Mutational analysis of a nanobody designed against a DUF3892 domain-containing protein

Target, a DUF3892 domain-containing protein from a Pedobacter species: MSLIMSRHEIKCIDKSNRTNPNERLEFISGLNGNGTRWRVSQEKAIEGIESGKWEFFIMVNGLEIDIEISIYGHYKILKAKTVVNGLEILLSLPECSY

Starting nanobody (VHH): QVQLVESGGGLVQPGGSLRLSCVASGFTVSDYDTNWFRQAPGKEREFVAGVEAYGGRTYYADSVKGRFTVSRDDAKNTVYLQMNSLKPEDTGVYYCKRTDPDDDESLWGQGTQVTVSS

Residues are numbered sequentially along each chain, not by an antibody scheme, and belong to the nanobody unless assigned to the target. All structures and binding changes come from a computational model, and none is measured.

The site lies mostly on the target's strands. There the target presents aromatic and aliphatic side chains (H8, F27, W38, V40, W54, F56) alongside two arginines (R37, R39), with its K44 in a helix and its K53 and Y98 in loops. In the starting design, CDR1 forms salt bridges with target K44 and R37, CDR2 meets target F27, R39, S41 and Y98, and CDR3 lies against the region around target W38 and W54. Each mutant is made from and compared with the reference, the best design so far, which is initially the starting design.

Mutant 1. Y54F with Y59N, both in CDR2, is predicted to weaken binding. In the reference, Y54 rests against target F27 and S41, and Y59 against target Y98. The mutations remove a hydroxyl from the first position and an aromatic ring from the second. Either loss could matter, but the mutant cannot be placed reliably on the target, so its contacts are unknown. Both tyrosines stay.

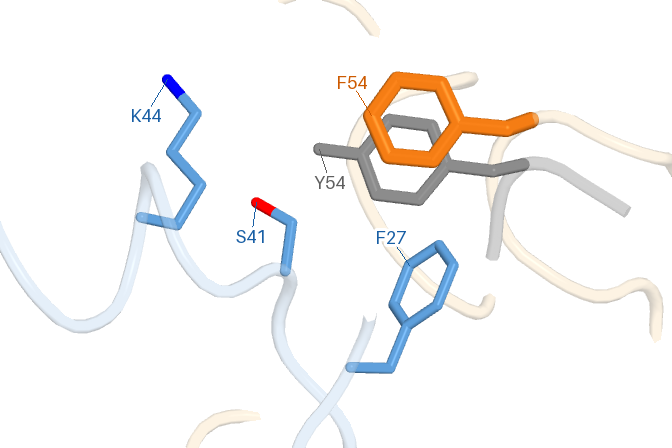
The Y54F mutation, with the old side chain in gray, the new one in orange, and target F27, S41 and K44 in blue. Here and below, any dashes link polar atoms that lie close in one sampled model; the text goes by what most predictions agree on, which may be fewer bonds.

Mutant 2. The design carrying E52L in CDR2 and D100M in CDR3 is expected to be a stronger binder. L52 gives up the glutamate's salt bridge with target R39 and hydrogen bond to target Y98, but still lies against both residues. M100 keeps the backbone hydrogen bond to target N32 and adds contact with target W54, to which P101 gains a backbone hydrogen bond. Nonpolar contact may outweigh the lost polar interactions, although neither mutation can be credited separately. This mutant becomes the reference.

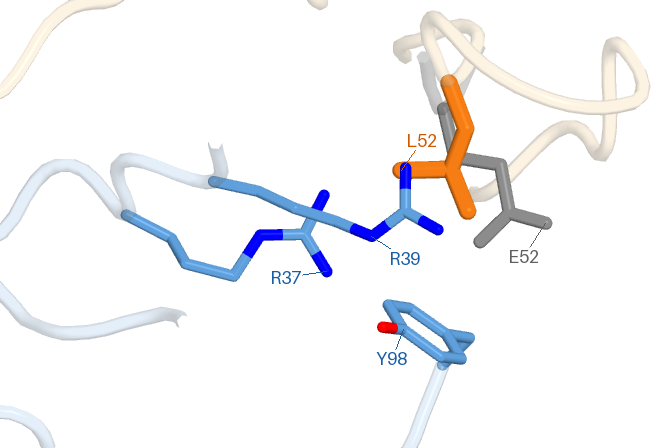
The E52L mutation with target R37, R39 and Y98.

Mutant 3. Combining D33Y in CDR1 with S106G in CDR3 is predicted to weaken binding greatly. D33 forms salt bridges with target R37 and R39 in the reference, whereas S106 has no persistent contact. No dependable complex emerges for the mutant. A bulky ring may fit poorly beside the arginines, though glycine could also loosen CDR3. Neither mutation is kept.

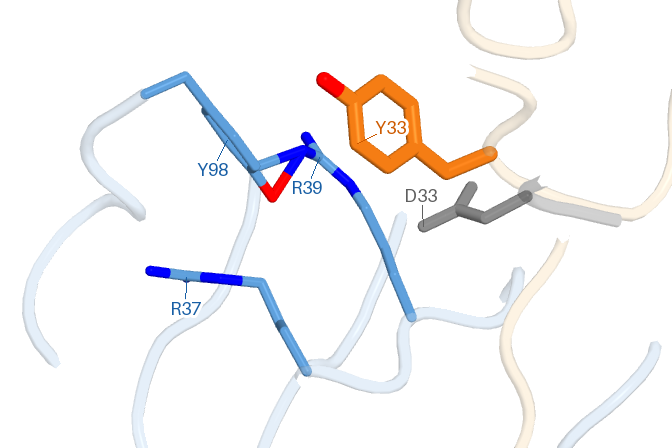
The D33Y mutation with target R37, R39 and Y98.

Mutant 4. With D33E and M100P, the nanobody is expected to be a much weaker binder. Its position on the target is uncertain, so any explanation rests on the old contacts. Glutamate retains the charge that pairs with target R37 and R39 but carries it one methylene farther out. Proline restricts the backbone and lacks an amide hydrogen, which might disturb both the backbone bond from position 100 to target N32 and its contact with target W54. The reference is unchanged.

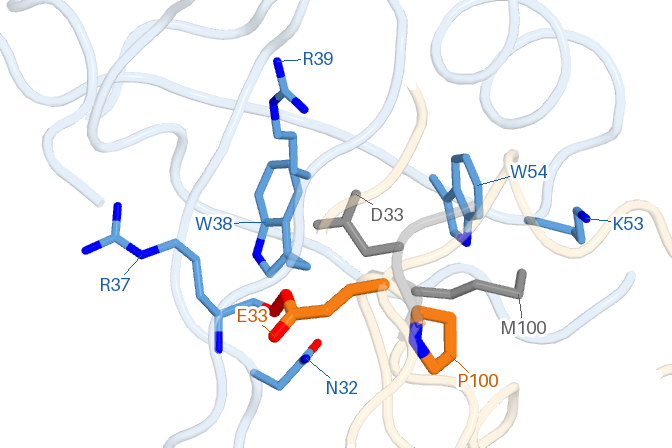
The D33E and M100P mutations with target N32, R37, R39 and W54.

Mutant 5. The CDR2 pair L52Q and Y59E is predicted to weaken binding. Q52 stays against target Y98 but loses the leucine's contact with target R39. E59 exchanges the tyrosine's contact with target Y98 for a salt bridge with target R37, while D33 loses its salt bridge with target R39. The new ion pair apparently does not repay these losses, and the mutant is set aside.

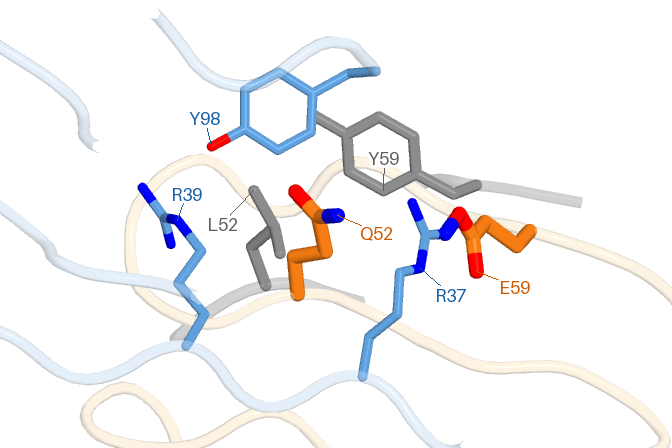
The L52Q and Y59E mutations with target R37, R39 and Y98.

Mutant 6. D33Q together with Y54M is expected to give a far weaker binder. Glutamine lengthens and neutralizes the side chain that pairs with target R37 and R39, and methionine replaces the ring lying against target F27 with a flexible chain. The modelled complex is too uncertain to show which matters more. Neither is carried forward.

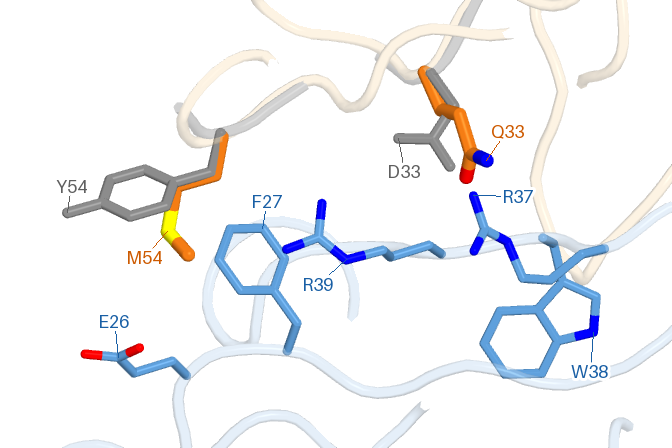
The D33Q and Y54M mutant laid onto the earlier design's pose, with target F27, R37, W38 and R39.

Mutant 7. T99I and E105L, both in CDR3, are predicted to strengthen binding. Isoleucine is branched like threonine but larger and nonpolar, and it extends the contact at position 99 from target W38 to target T36 as well. L105 loses the glutamate's salt bridge with target K53 and only grazes target N34, and Y59 comes away from target Y98. Fuller packing by I99 is a plausible source of the gain, but the two mutations are not separated. Both enter the reference.

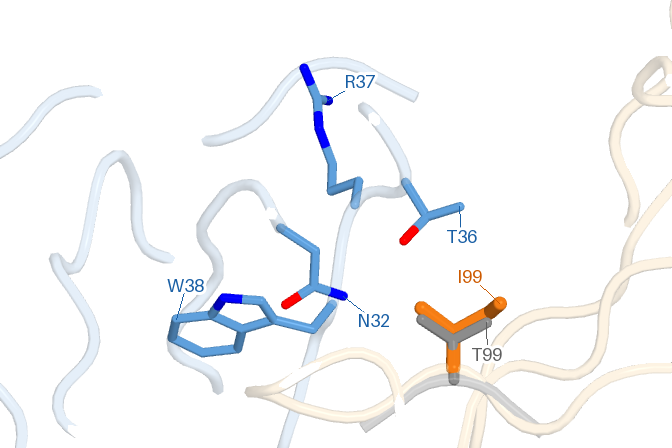
The T99I mutation with target N32, T36, R37 and W38.

Mutant 8. A53P alone, in CDR2, is predicted to weaken binding. Alanine makes only marginal contact with target R39, and proline lies more fully against it, so the contacts do not explain the result. Proline may constrain the loop backbone unfavorably. A53 is retained.

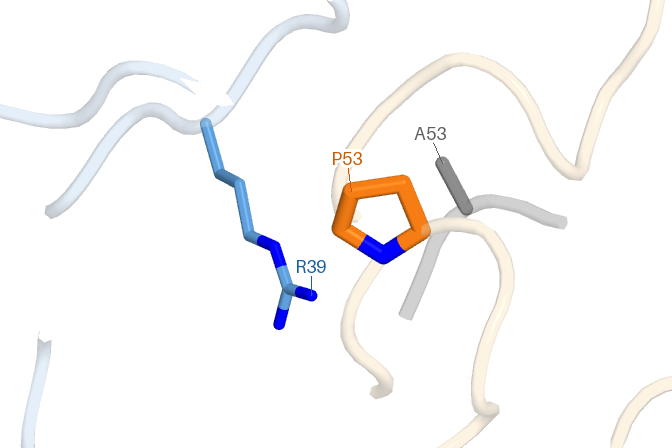
The A53P mutation with target R39.

Mutant 9. The mutant combining A53P with Y54L is expected to be a weaker binder. P53 now reaches target F27 as well as target R39, and L54 meets target F27 as the tyrosine does. Again the added contact brings no predicted benefit, perhaps because of backbone strain or the loss of the aromatic ring. The reference stands.

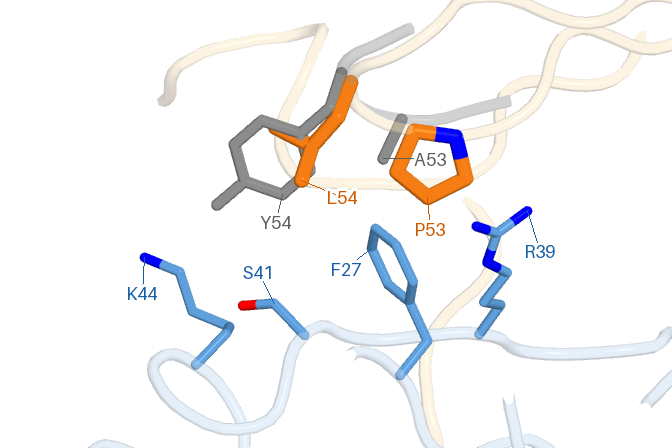
The A53P and Y54L mutations with target F27, R39, S41 and K44.

Mutant 10. In CDR1, D31T is predicted to weaken binding. Threonine still touches target K44 but cannot form the aspartate's salt bridge with it. Because this is a single mutation and the packing survives, the charge pair itself appears to contribute. D31 stays.

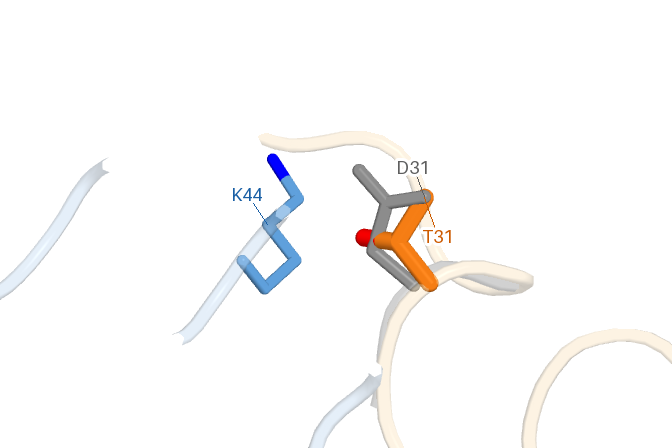
The D31T mutation with target K44.

Mutant 11. Y32V, at the next CDR1 position, is expected to yield a weaker binder. The tyrosine lies against target V40, whereas valine makes no lasting contact with the target, probably because it is too short. A new contact between L105 and target W54 does not appear to compensate, and Y32 is kept.

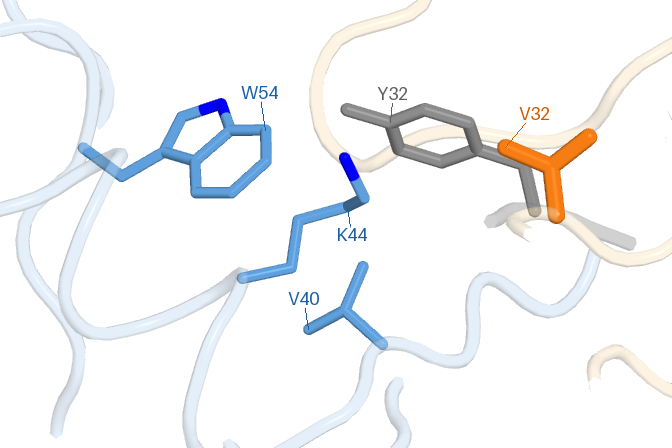
The Y32V mutation with target V40, K44 and W54.

Mutant 12. L52D with I99L is predicted to leave binding about the same. D52 replaces the leucine's packing against target R39 and Y98 with a hydrogen bond to the latter. L99 leaves target T36 and W38 for target R37 and forms a backbone-to-backbone hydrogen bond with target R39. Elsewhere, A53 gains contact with target F27 and Y59 with target Y98. Gains and losses seem to balance, although each mutation's own effect is unknown. The reference keeps L52 and I99.

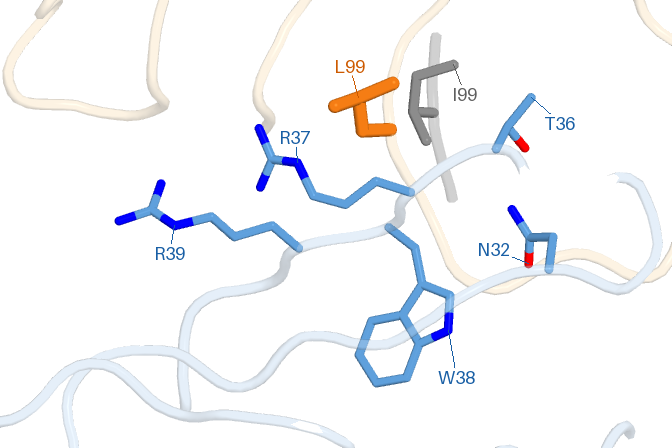
The I99L mutation with target T36, R37, W38 and R39.

Mutant 13. The adjacent mutations Y32I and D33E are predicted to weaken binding substantially. The nanobody shifts on the target, and I32 meets target K44 instead of target V40. E33 keeps the salt bridge with target R39 but no longer packs against it. Y59 gains a hydrogen bond to target R39 and contact with target Y98, while I99 loses target T36. Conserving the charge is thus not enough here, which suggests that side-chain shape matters in this part of CDR1. Both mutations are dropped.

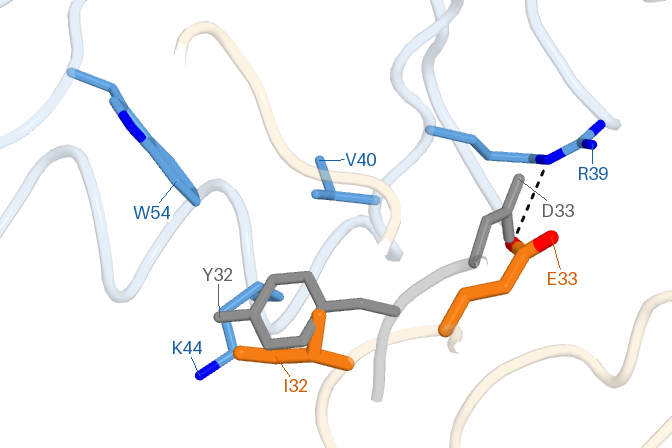
The Y32I and D33E mutations with target R39, V40, K44 and W54.

Mutant 14. A nanobody with P101L and L105V in CDR3 is expected to be a much weaker binder. In the reference, P101 nestles among target H8, W38, V40, W54 and F56, while L105 merely brushes target N34. The mutant has no trustworthy bound arrangement. Loss of the proline is the likelier cause, since its compact ring suits an aromatic cluster and also shapes the loop, but it is not tested alone. The reference is unchanged.

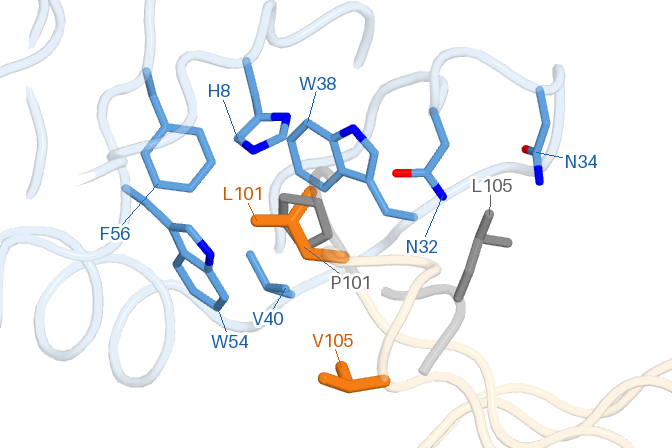
The P101L and L105V mutations with target H8, N34, W38, V40, W54 and F56.

Mutant 15. D33N alone is predicted to strengthen binding greatly. The aspartate's salt bridge and packing with target R39 give way to a hydrogen bond from N33 to the backbone of target R37. In CDR3, D102 gains a hydrogen bond to target W54 and loses a backbone bond to target N32. Asparagine is nearly the size of aspartate, but its amide can donate hydrogen bonds, which may suit the target's strand backbone. A need for a short polar side chain would also fit the results with tyrosine, glutamate and glutamine, although each of those comes with a second mutation. This mutant becomes the reference.

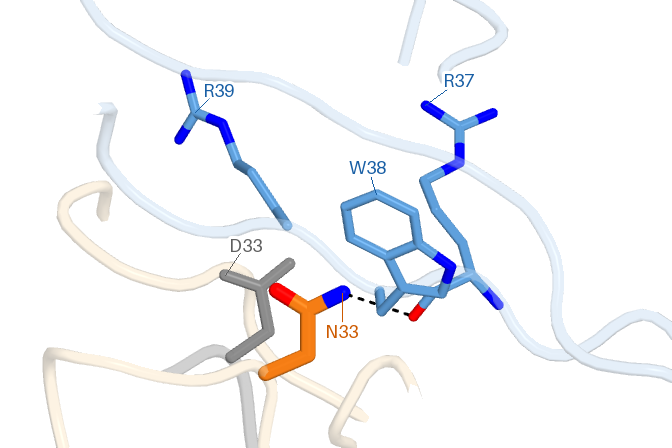
The D33N mutation with target R37, W38 and R39.

Mutant 16. Y54L on its own is expected to produce a weaker binder. In this reference, Y54 lies against both target F27 and S41, and leucine keeps only the first contact. The longer, flat tyrosine side chain probably covers this surface better, and it is retained.

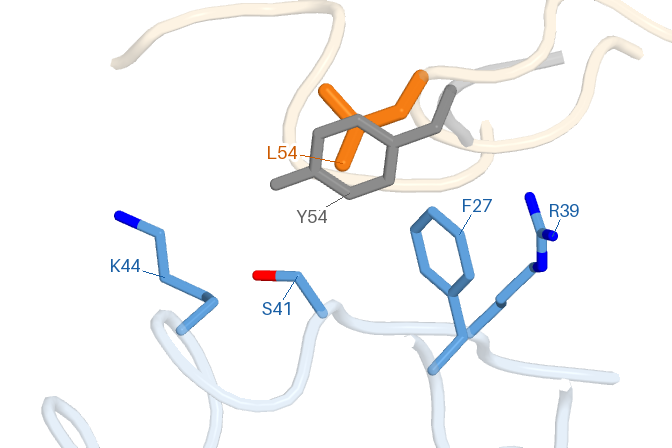
The Y54L mutation with target F27, R39, S41 and K44.

Mutant 17. G55R, in CDR2, is predicted to weaken binding. Glycine has no stable contact with the target. Arginine forms a salt bridge with target D14 but also lies against target R39, bringing like charges together, and D102 loses its hydrogen bond to target W54. Repulsion, possibly with the loss of glycine's backbone freedom, may outweigh the new ion pair. G55 stays.

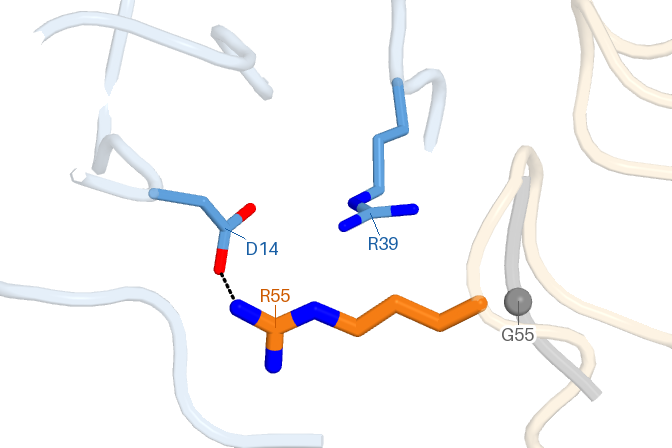
The G55R mutation with target D14 and R39.

The best design overall is mutant 15, which carries D33N, E52L, T99I, D100M and E105L. Its interface is modelled with confidence, and it is expected to be a much stronger binder than the starting nanobody.

Final sequence: QVQLVESGGGLVQPGGSLRLSCVASGFTVSDYNTNWFRQAPGKEREFVAGVLAYGGRTYYADSVKGRFTVSRDDAKNTVYLQMNSLKPEDTGVYYCKRIMPDDDLSLWGQGTQVTVSS

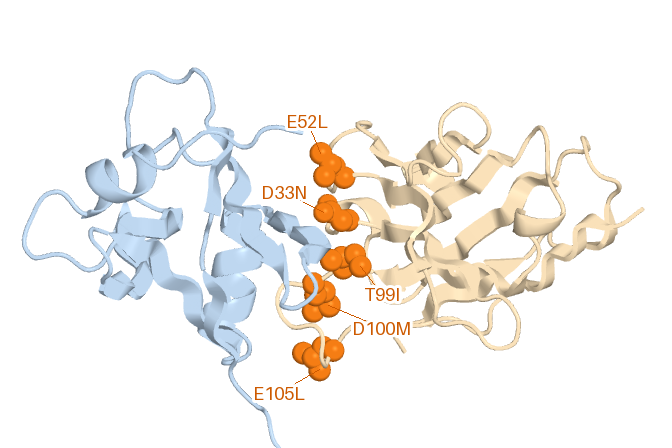
The final complex, with the target in pale blue, the nanobody in pale orange, and the side chains that differ from the start as orange spheres.

For this target, the predictions favor a CDR3 that sets a compact proline at position 101 among target H8, W38, V40, W54 and F56. Nonpolar neighbors extend that patch, with I99 against target T36 and W38 and M100 against target W54, although each is introduced alongside another mutation. Hydrogen bonds from the M100 backbone to target N32 and from D102 to target W54 border it.

In CDR1, the predictions favor an acid at position 31 for target K44, a large aromatic residue at 32 for target V40, and above all a short neutral amide at 33 for the backbone of target R37. In CDR2, they favor alanine at 53, tyrosine at 54 against target F27 and S41, and glycine at 55. Position 52 is less settled: leucine lies against target Y98, but aspartate does about as well when paired with I99L.

The predictions argue against longer side chains at 33, smaller aliphatic ones at 32 or 54, proline at 53, replacing P101, and a positive charge beside target R39. Although the site is basic, salt bridges are not uniformly favored. The one to target K44 appears worth keeping, whereas every predicted improvement gives up another while gaining packing or hydrogen bonds.